Mutations at the interface between a minibinder and a Veillonellaceae phosphoesterase

Target phosphoesterase: MMPVYIGVVSDSHGNNSHWQKLTADCPQVKAWFHCGDYCRDAEELAYYTDAPVYTVKGNNDYFDTYKAPDEAIITVDDIRIYMTHGHGRTLKSMAATAQAKGVQLVLFGHTHRTCEERIGDVTLVNPGSIALPRDGRYGTYALCCLENRVIKEVRFFEIL

Starting 63-residue minibinder: MEKYKVRVRPRDFSGDDAIEIIVESYEIEPLRKGRVLLLLIPNEDDPSSRILVTAAKVEIERI

Modelled complex:
Amino acid sequence: MMPVYIGVVSDSHGNNSHWQKLTADCPQVKAWFHCGDYCRDAEELAYYTDAPVYTVKGNNDYFDTYKAPDEAIITVDDIRIYMTHGHGRTLKSMAATAQAKGVQLVLFGHTHRTCEERIGDVTLVNPGSIALPRDGRYGTYALCCLENRVIKEVRFFEIL
Amino acid sequence: MEKYKVRVRPRDFSGDDAIEIIVESYEIEPLRKGRVLLLLIPNEDDPSSRILVTAAKVEIERI
């Protein structure tokens, strides 16, 4: 019935200067997903929003606590979401993992480039880097609209 | 075996807006501004099942 929005960010690399504007621009977000590099930036994001913030370790998370996992599955409105930083992985490899686990949405990072790809029934989303984009001038993030147990839309935005 | 229903939600939502998970155990650390760092352990025998979340509002019910 009502659509649900999740926000996806990644690869902030110690730059927490965008969180206030990000959360102000996206008040509809039910949950934030930070795909790593660095997990402590996800903790900082949580101070700018009342929405929960989920995170996984990236390849450069040397100073993060040992608590953050390398990957996670979170269910939002009956959609199972597999999140991983994606380092050392291909799109096909991540999609295969998702298929094996009955997951239809993969959130990843690492490349600092936005990505929306579909492999079989799996949608893979990389929000790009909020801080250090390799595919444009400005940092990026994604919003995913979930409705009626489907991924209705994936949109990418620049943070200015 | 004890299990817990954990509900994580924005402070400004009510009703069925919570994100819910059933876990075998959890760890919780208070942070500033009323936030908590929550490690969720759905399956003690599967370390890859763990979820780390920072949240403003958490409800935990033993089931």

The site on the target comprised a strand (Val53 to Thr55), a helix bearing Ala42, Glu43, Glu44, Ala46 and Tyr47, the loop joining them (Thr49 to Pro52), a second loop (Tyr66 to Pro69) and flanking residues such as Lys30. The binder's fourth strand paired with the target strand, with backbone hydrogen bonds from binder Leu52 and Thr54 to target Thr55 and Val53, respectively. Every structure and effect described here was computed, and none was measured. Each mutant of the binder was made from, and compared with, the best design up to that point, called the baseline.

Phe13Met was predicted to be beneficial and became the baseline. Neither side chain at this loop position touched the target steadily. Nearby, binder Arg9 gained contact with target Lys30 and Pro52, while binder Pro10 and Arg11 left target Asp50 and binder Ile19 left target Tyr54. The benefit may have been indirect, through a resettling of the loop.

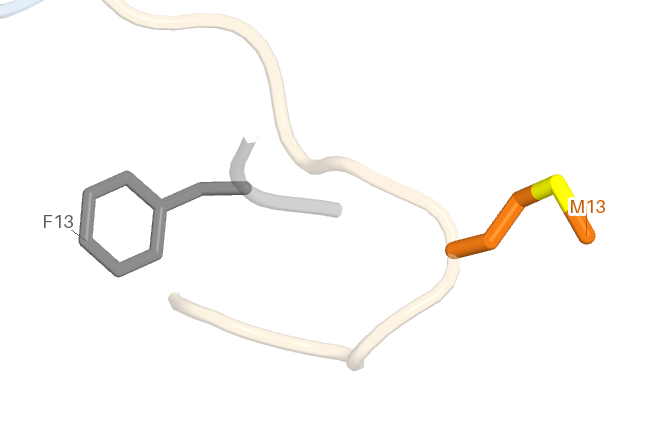
Phe13Met, with no target residue near enough to draw; close-ups show the old side chain in gray, the new in orange and target residues in blue. These views use one predicted model apiece and draw its polar contacts as dashes; the text follows the consensus of the predictions, so the two can differ.

Arg32Lys/Lys33Gly/Val53Ile underperformed severely in silico and was discarded. No reliable complex could be modelled. In the baseline, binder Arg32 had formed a salt bridge with target Glu44 and, like binder Lys33, had rested on target Tyr47, while binder Val53 had touched target Pro52 and Tyr54. Weakening the hold on the helix was a plausible cause, but the mutations could not be separated.

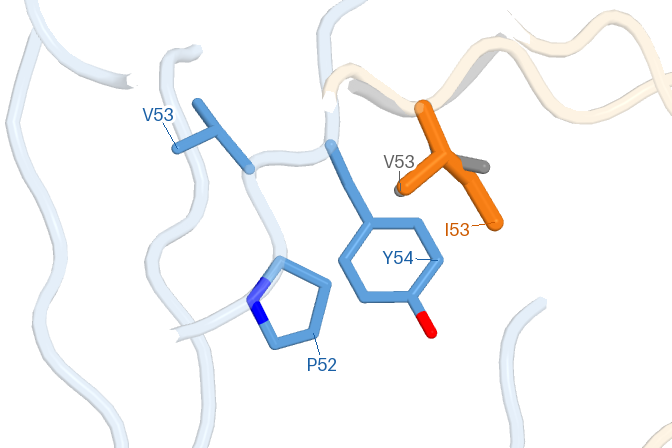
Val53Ile beside target Pro52, Val53 and Tyr54.

Val53Leu alone was expected to reduce affinity sharply and was not kept. Leucine, on the binder's fourth strand, retained the contact with target Tyr54 but missed target Pro52, which binder Arg9 also left. Poorer coverage of the proline may have mattered in this background, although it seemed a small change for so large an effect.

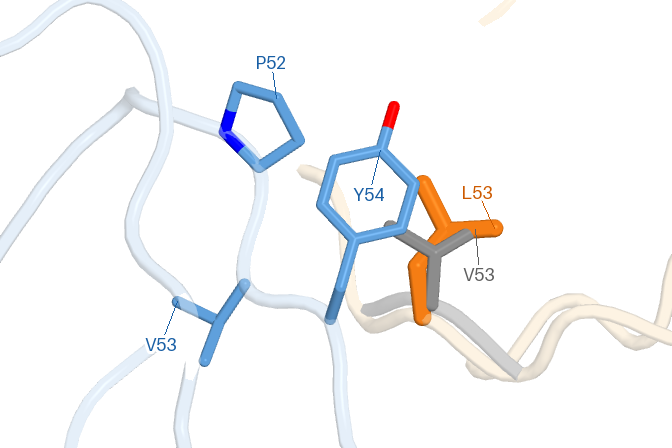
Val53Leu with target Pro52, Val53 and Tyr54.

Pro10Ala/Val53Leu/Thr54Ile outperformed the baseline in silico and replaced it. Binder Ala10 reached target Ala51, whereas the proline had lacked a steady partner, and binder Leu53 again touched only target Tyr54. Binder Ile54 preserved the backbone bond to target Val53 and extended threonine's contact with target Ala46 to Ala42 and Glu43. Binder Leu37 and Leu52 also picked up target Tyr66, while binder Arg9 lost its contacts.

Isoleucine, branched like threonine but larger and nonpolar, probably filled the space against the helix better, though its share of the gain was not isolated. The same leucine that had been costly alone was evidently acceptable in this company.

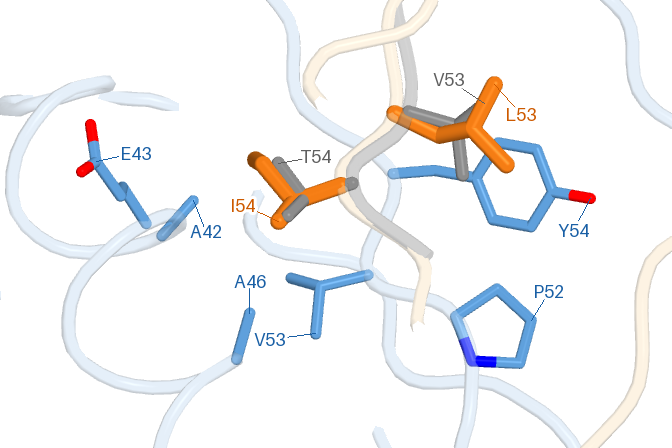
Thr54Ile and Val53Leu with target Ala42, Glu43, Ala46, Pro52, Val53 and Tyr54.

Lys3Arg/Ser48Gly was predicted to boost binding, and both mutations were carried forward. Position 3, on the binder's first strand, had no lasting contact with the target, and loop position 48 only grazed target Glu71 before and after. The contacts did not explain the gain.

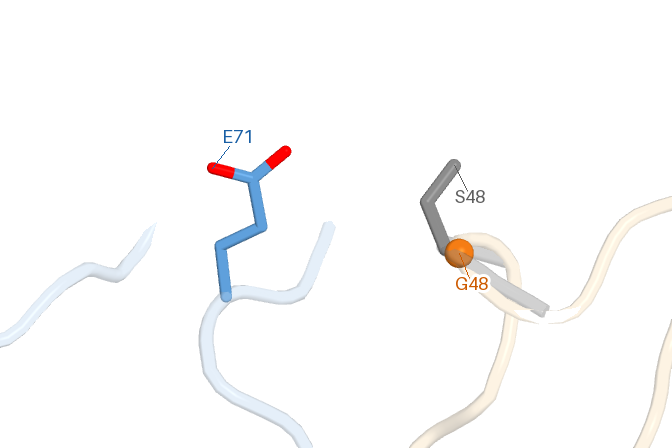
Ser48Gly near target Glu71.

For Ala10Asp the prediction was strongly deleterious, and alanine stayed. In the current baseline it lay against target Lys30 and Ala51, whereas aspartate lay against Ala51 and Asp50. Placing one carboxylate beside another, with no salt bridge to the lysine in return, probably made this loop position a poor place for an acid.

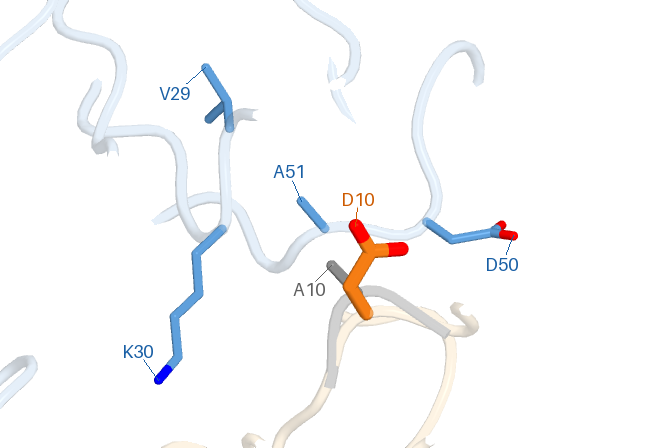
Ala10Asp among target Val29, Lys30, Asp50 and Ala51.

Leu39Glu was predicted to be neutral and was not adopted. The leucine, on the binder's third strand, had leaned on target Lys67, but glutamate made no steady contact despite its complementary charge. Binder Glu27 also lost its salt bridge to that lysine, while binder Arg50 gained a hydrogen bond to the lysine's backbone and a contact with target Pro69. These changes may have cancelled out.

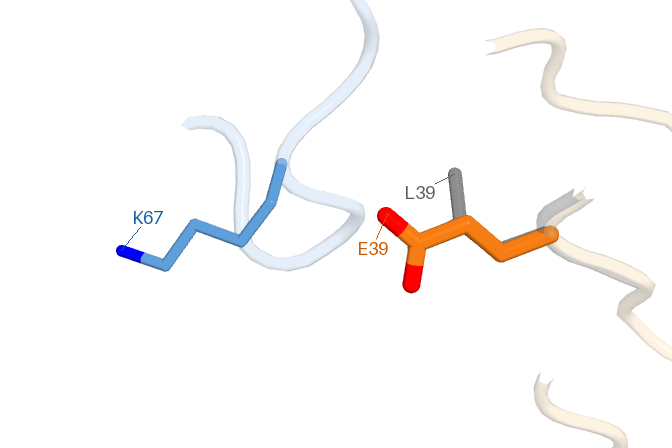
Leu39Glu near target Lys67.

Leu52Glu was expected to reduce affinity, so the baseline stood. Glutamate kept the strand pairing with target Thr55 and the contacts with target Tyr66 and Ala68, and even added hydrogen bonds to the backbone of target Lys67 and Ala68. The cost of stripping water from a charged group in this partly nonpolar spot probably exceeded the value of those bonds.

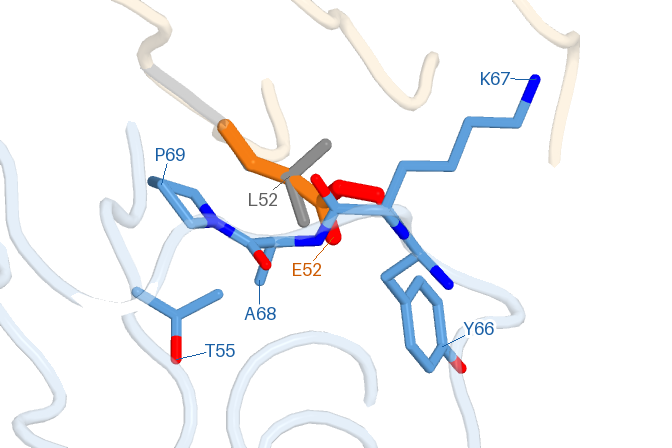
Leu52Glu with target Thr55 and the loop from Tyr66 to Pro69.

Ala56Gly underperformed in silico and was dropped. The alanine, just beyond the binder's fourth strand, had touched target Asp50. Glycine lost that contact, and binder Asp12 came close to the like-charged Asp50. The methyl group may have both supplied packing and limited local flexibility.

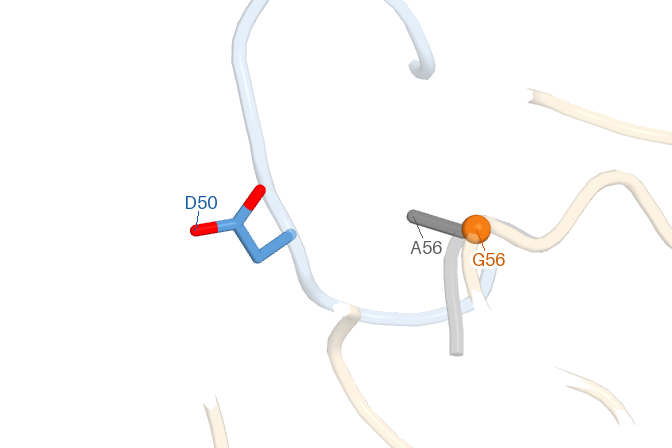
Ala56Gly beside target Asp50.

Ile54Asp was predicted to diminish binding greatly and was rejected. It gave no credible bound structure. Isoleucine had fitted against target Ala42, Glu43 and Ala46 while pairing with target Val53. Aspartate would have put a negative charge among methyl groups and near a glutamate, and it is also a poor strand former, so packing and pairing may have suffered together.

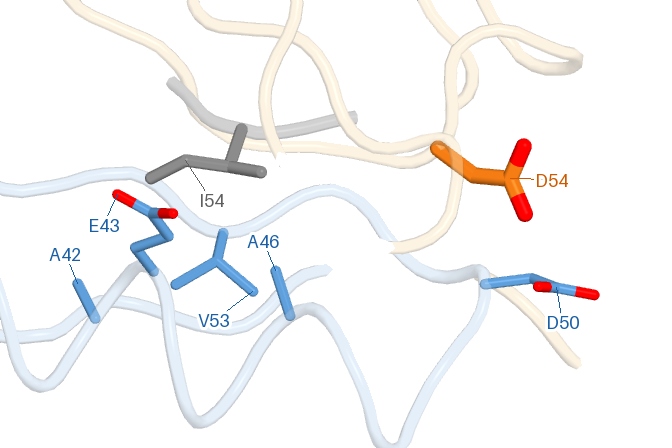
Ile54Asp, superposed on the baseline pose, with target Ala42, Glu43, Ala46, Asp50 and Val53.

Arg50Val/Leu52Met performed about as well as the baseline in silico and did not replace it. Binder Arg50, in a loop, had only brushed target Pro69, Glu71 and Ala72, whereas valine settled on Pro69. Methionine kept the backbone bond and both contacts of binder Leu52, and added packing against target Thr55. Unless opposing effects were hidden, position 52 accepted another sizeable nonpolar residue and position 50 did not need its charge.

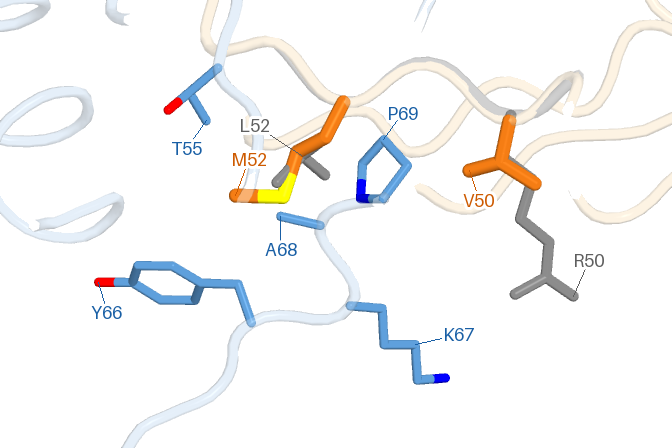
Leu52Met and Arg50Val with target Thr55 and Tyr66 to Pro69.

A large reduction in affinity was expected for Arg35Gln/Arg50Gln, which was set aside. Binder Arg35, on the third strand, had formed a salt bridge with target Asp50, donated hydrogen bonds to the backbone of target Ala46 and Thr49, and lain on target Tyr47. Glutamine kept only the tyrosine contact, and several other contacts rearranged across the interface.

Position 50 remained marginal, just skimming target Pro69. Since valine had apparently been tolerated there, losing Arg35 was the likelier cause. A shorter, uncharged amide cannot easily replace a guanidinium group that serves an acid and backbone carbonyls at once.

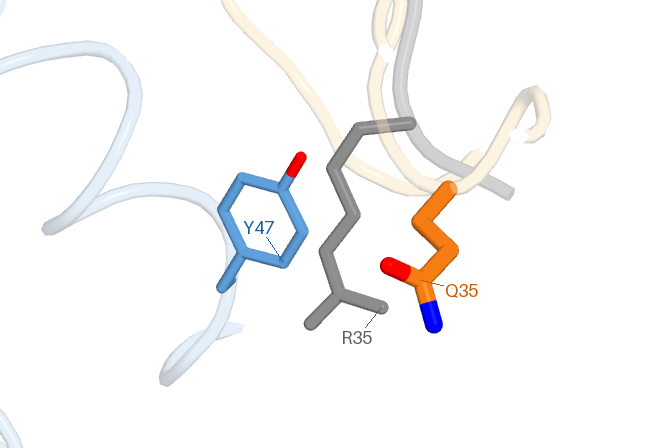
Arg35Gln with target Tyr47, the baseline binder superposed on the mutant pose.

Asp17Phe/Leu53Gln was predicted to be highly deleterious and went no further. Its binding mode could not be placed with confidence. Binder Asp17, in a loop, had made a backbone hydrogen bond to target Lys30, and binder Leu53 had lain against target Tyr54. Either a bulky ring in the loop or a polar amide against the tyrosine could have been responsible.

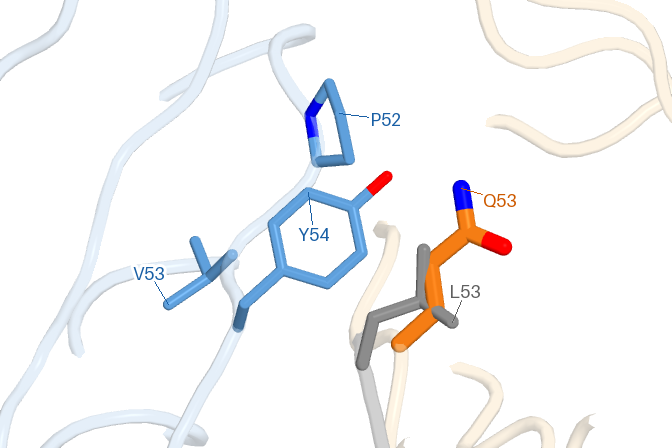
Leu53Gln beside target Pro52, Val53 and Tyr54.

Ala10Met/Lys33Arg was predicted to diminish binding and was not retained. Methionine kept the contact with target Lys30 but exchanged target Ala51 for Pro52, and binder Ile19 lost touch with Lys30. Arginine at loop position 33 rested on target Tyr47 as lysine had. Crowding at position 10 was a reasonable inference, though the arginine could not be excluded.

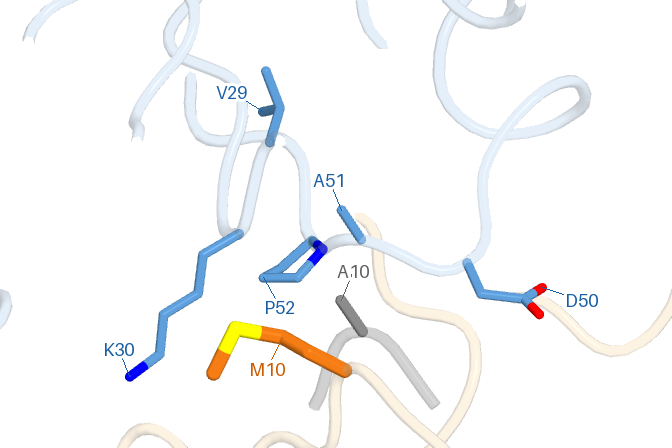
Ala10Met among target Val29, Lys30, Asp50, Ala51 and Pro52.

In silico, Leu37His/Leu52Met underperformed by a wide margin, leaving the baseline in place. Histidine, on the binder's third strand, still touched target Tyr66 and added a hydrogen bond to target Glu43, but the salt bridge from binder Arg32 to target Glu44 disappeared. Binder Met52 kept its strand pairing and contacted target Thr55, Lys67 and Ala68, but not Tyr66. Methionine had seemed harmless earlier, so the polar histidine, or the combination, was the more probable cause.

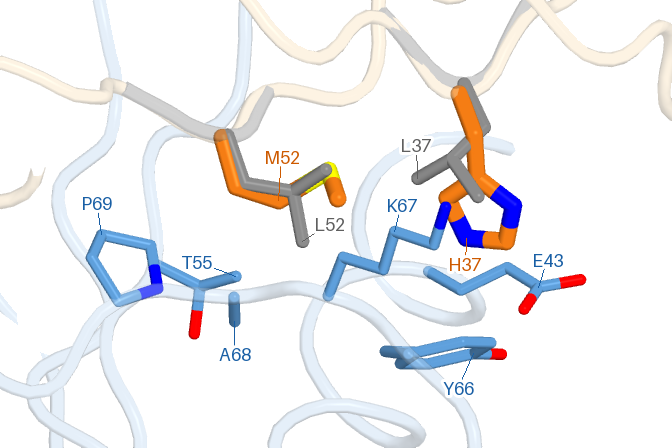
Leu52Met and Leu37His with target Glu43, Thr55 and Tyr66 to Pro69.

Ala18Val/Leu53Val/Ile54Val was predicted to be deleterious and was not taken forward. Binder loop position 18 only glanced off target Lys30 with either side chain. Valine at position 53 touched target Pro52 and Val53 as well as Tyr54, while the shorter valine at position 54 no longer reached target Ala42. That loss fitted a preference for fuller packing against the helix, but was not tested alone.

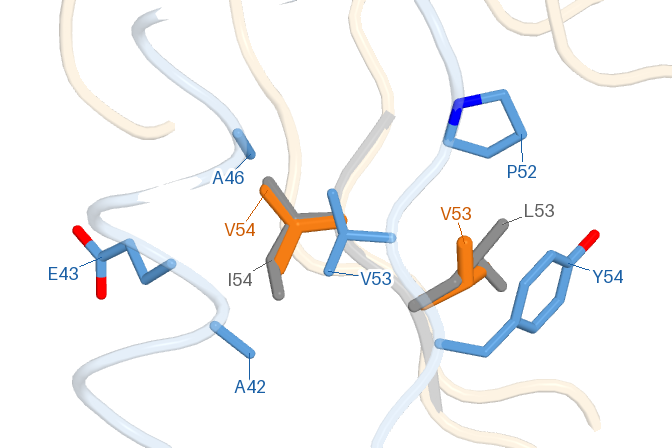
Ile54Val and Leu53Val with target Ala42, Glu43, Ala46, Pro52, Val53 and Tyr54.

The best design overall therefore carried Lys3Arg/Pro10Ala/Phe13Met/Ser48Gly/Val53Leu/Thr54Ile. It far outperformed the starting design in silico, and its interface was predicted with confidence.

Final minibinder: MERYKVRVRARDMSGDDAIEIIVESYEIEPLRKGRVLLLLIPNEDDPGSRILLIAAKVEIERI

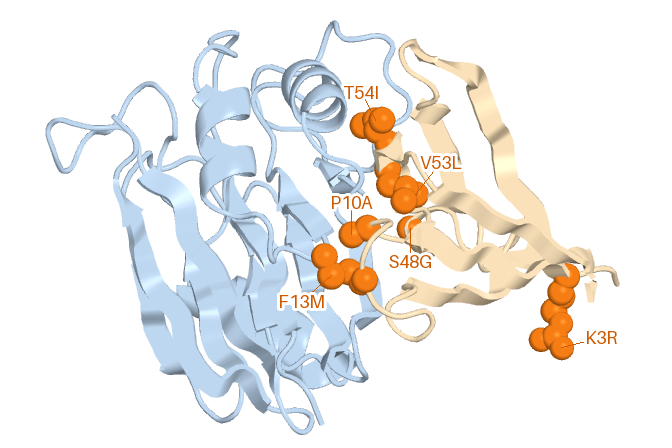
The whole final complex, with the target in pale blue, the binder in pale orange and side chains that differ from the start as orange spheres.

Against this target, the predictions favored a binder strand paired with target Val53 and Thr55 and carrying nonpolar side chains. These were isoleucine at binder position 54 against the helix, leucine or perhaps methionine at 52 against target Tyr66 and Ala68, and leucine or valine at 53, depending on context, against target Tyr54. Around this strand, they favored binder Arg35 to engage target Asp50 and the nearby backbone, Arg32 and Lys33 over target Tyr47, with Arg32 bridging to Glu44, and Leu37 on target Tyr66, although these preferences rested on combined mutations. Alanine suited binder positions 10 and 56, while 39 and 50 appeared more permissive.

The predictions disfavored acids at binder positions 10, 52 and 54 and glycine at 56. Less certainly, they disfavored bulk at 10 and polar residues at 37 and 53. Extra hydrogen bonds did not make up for replacing a well-placed nonpolar side chain.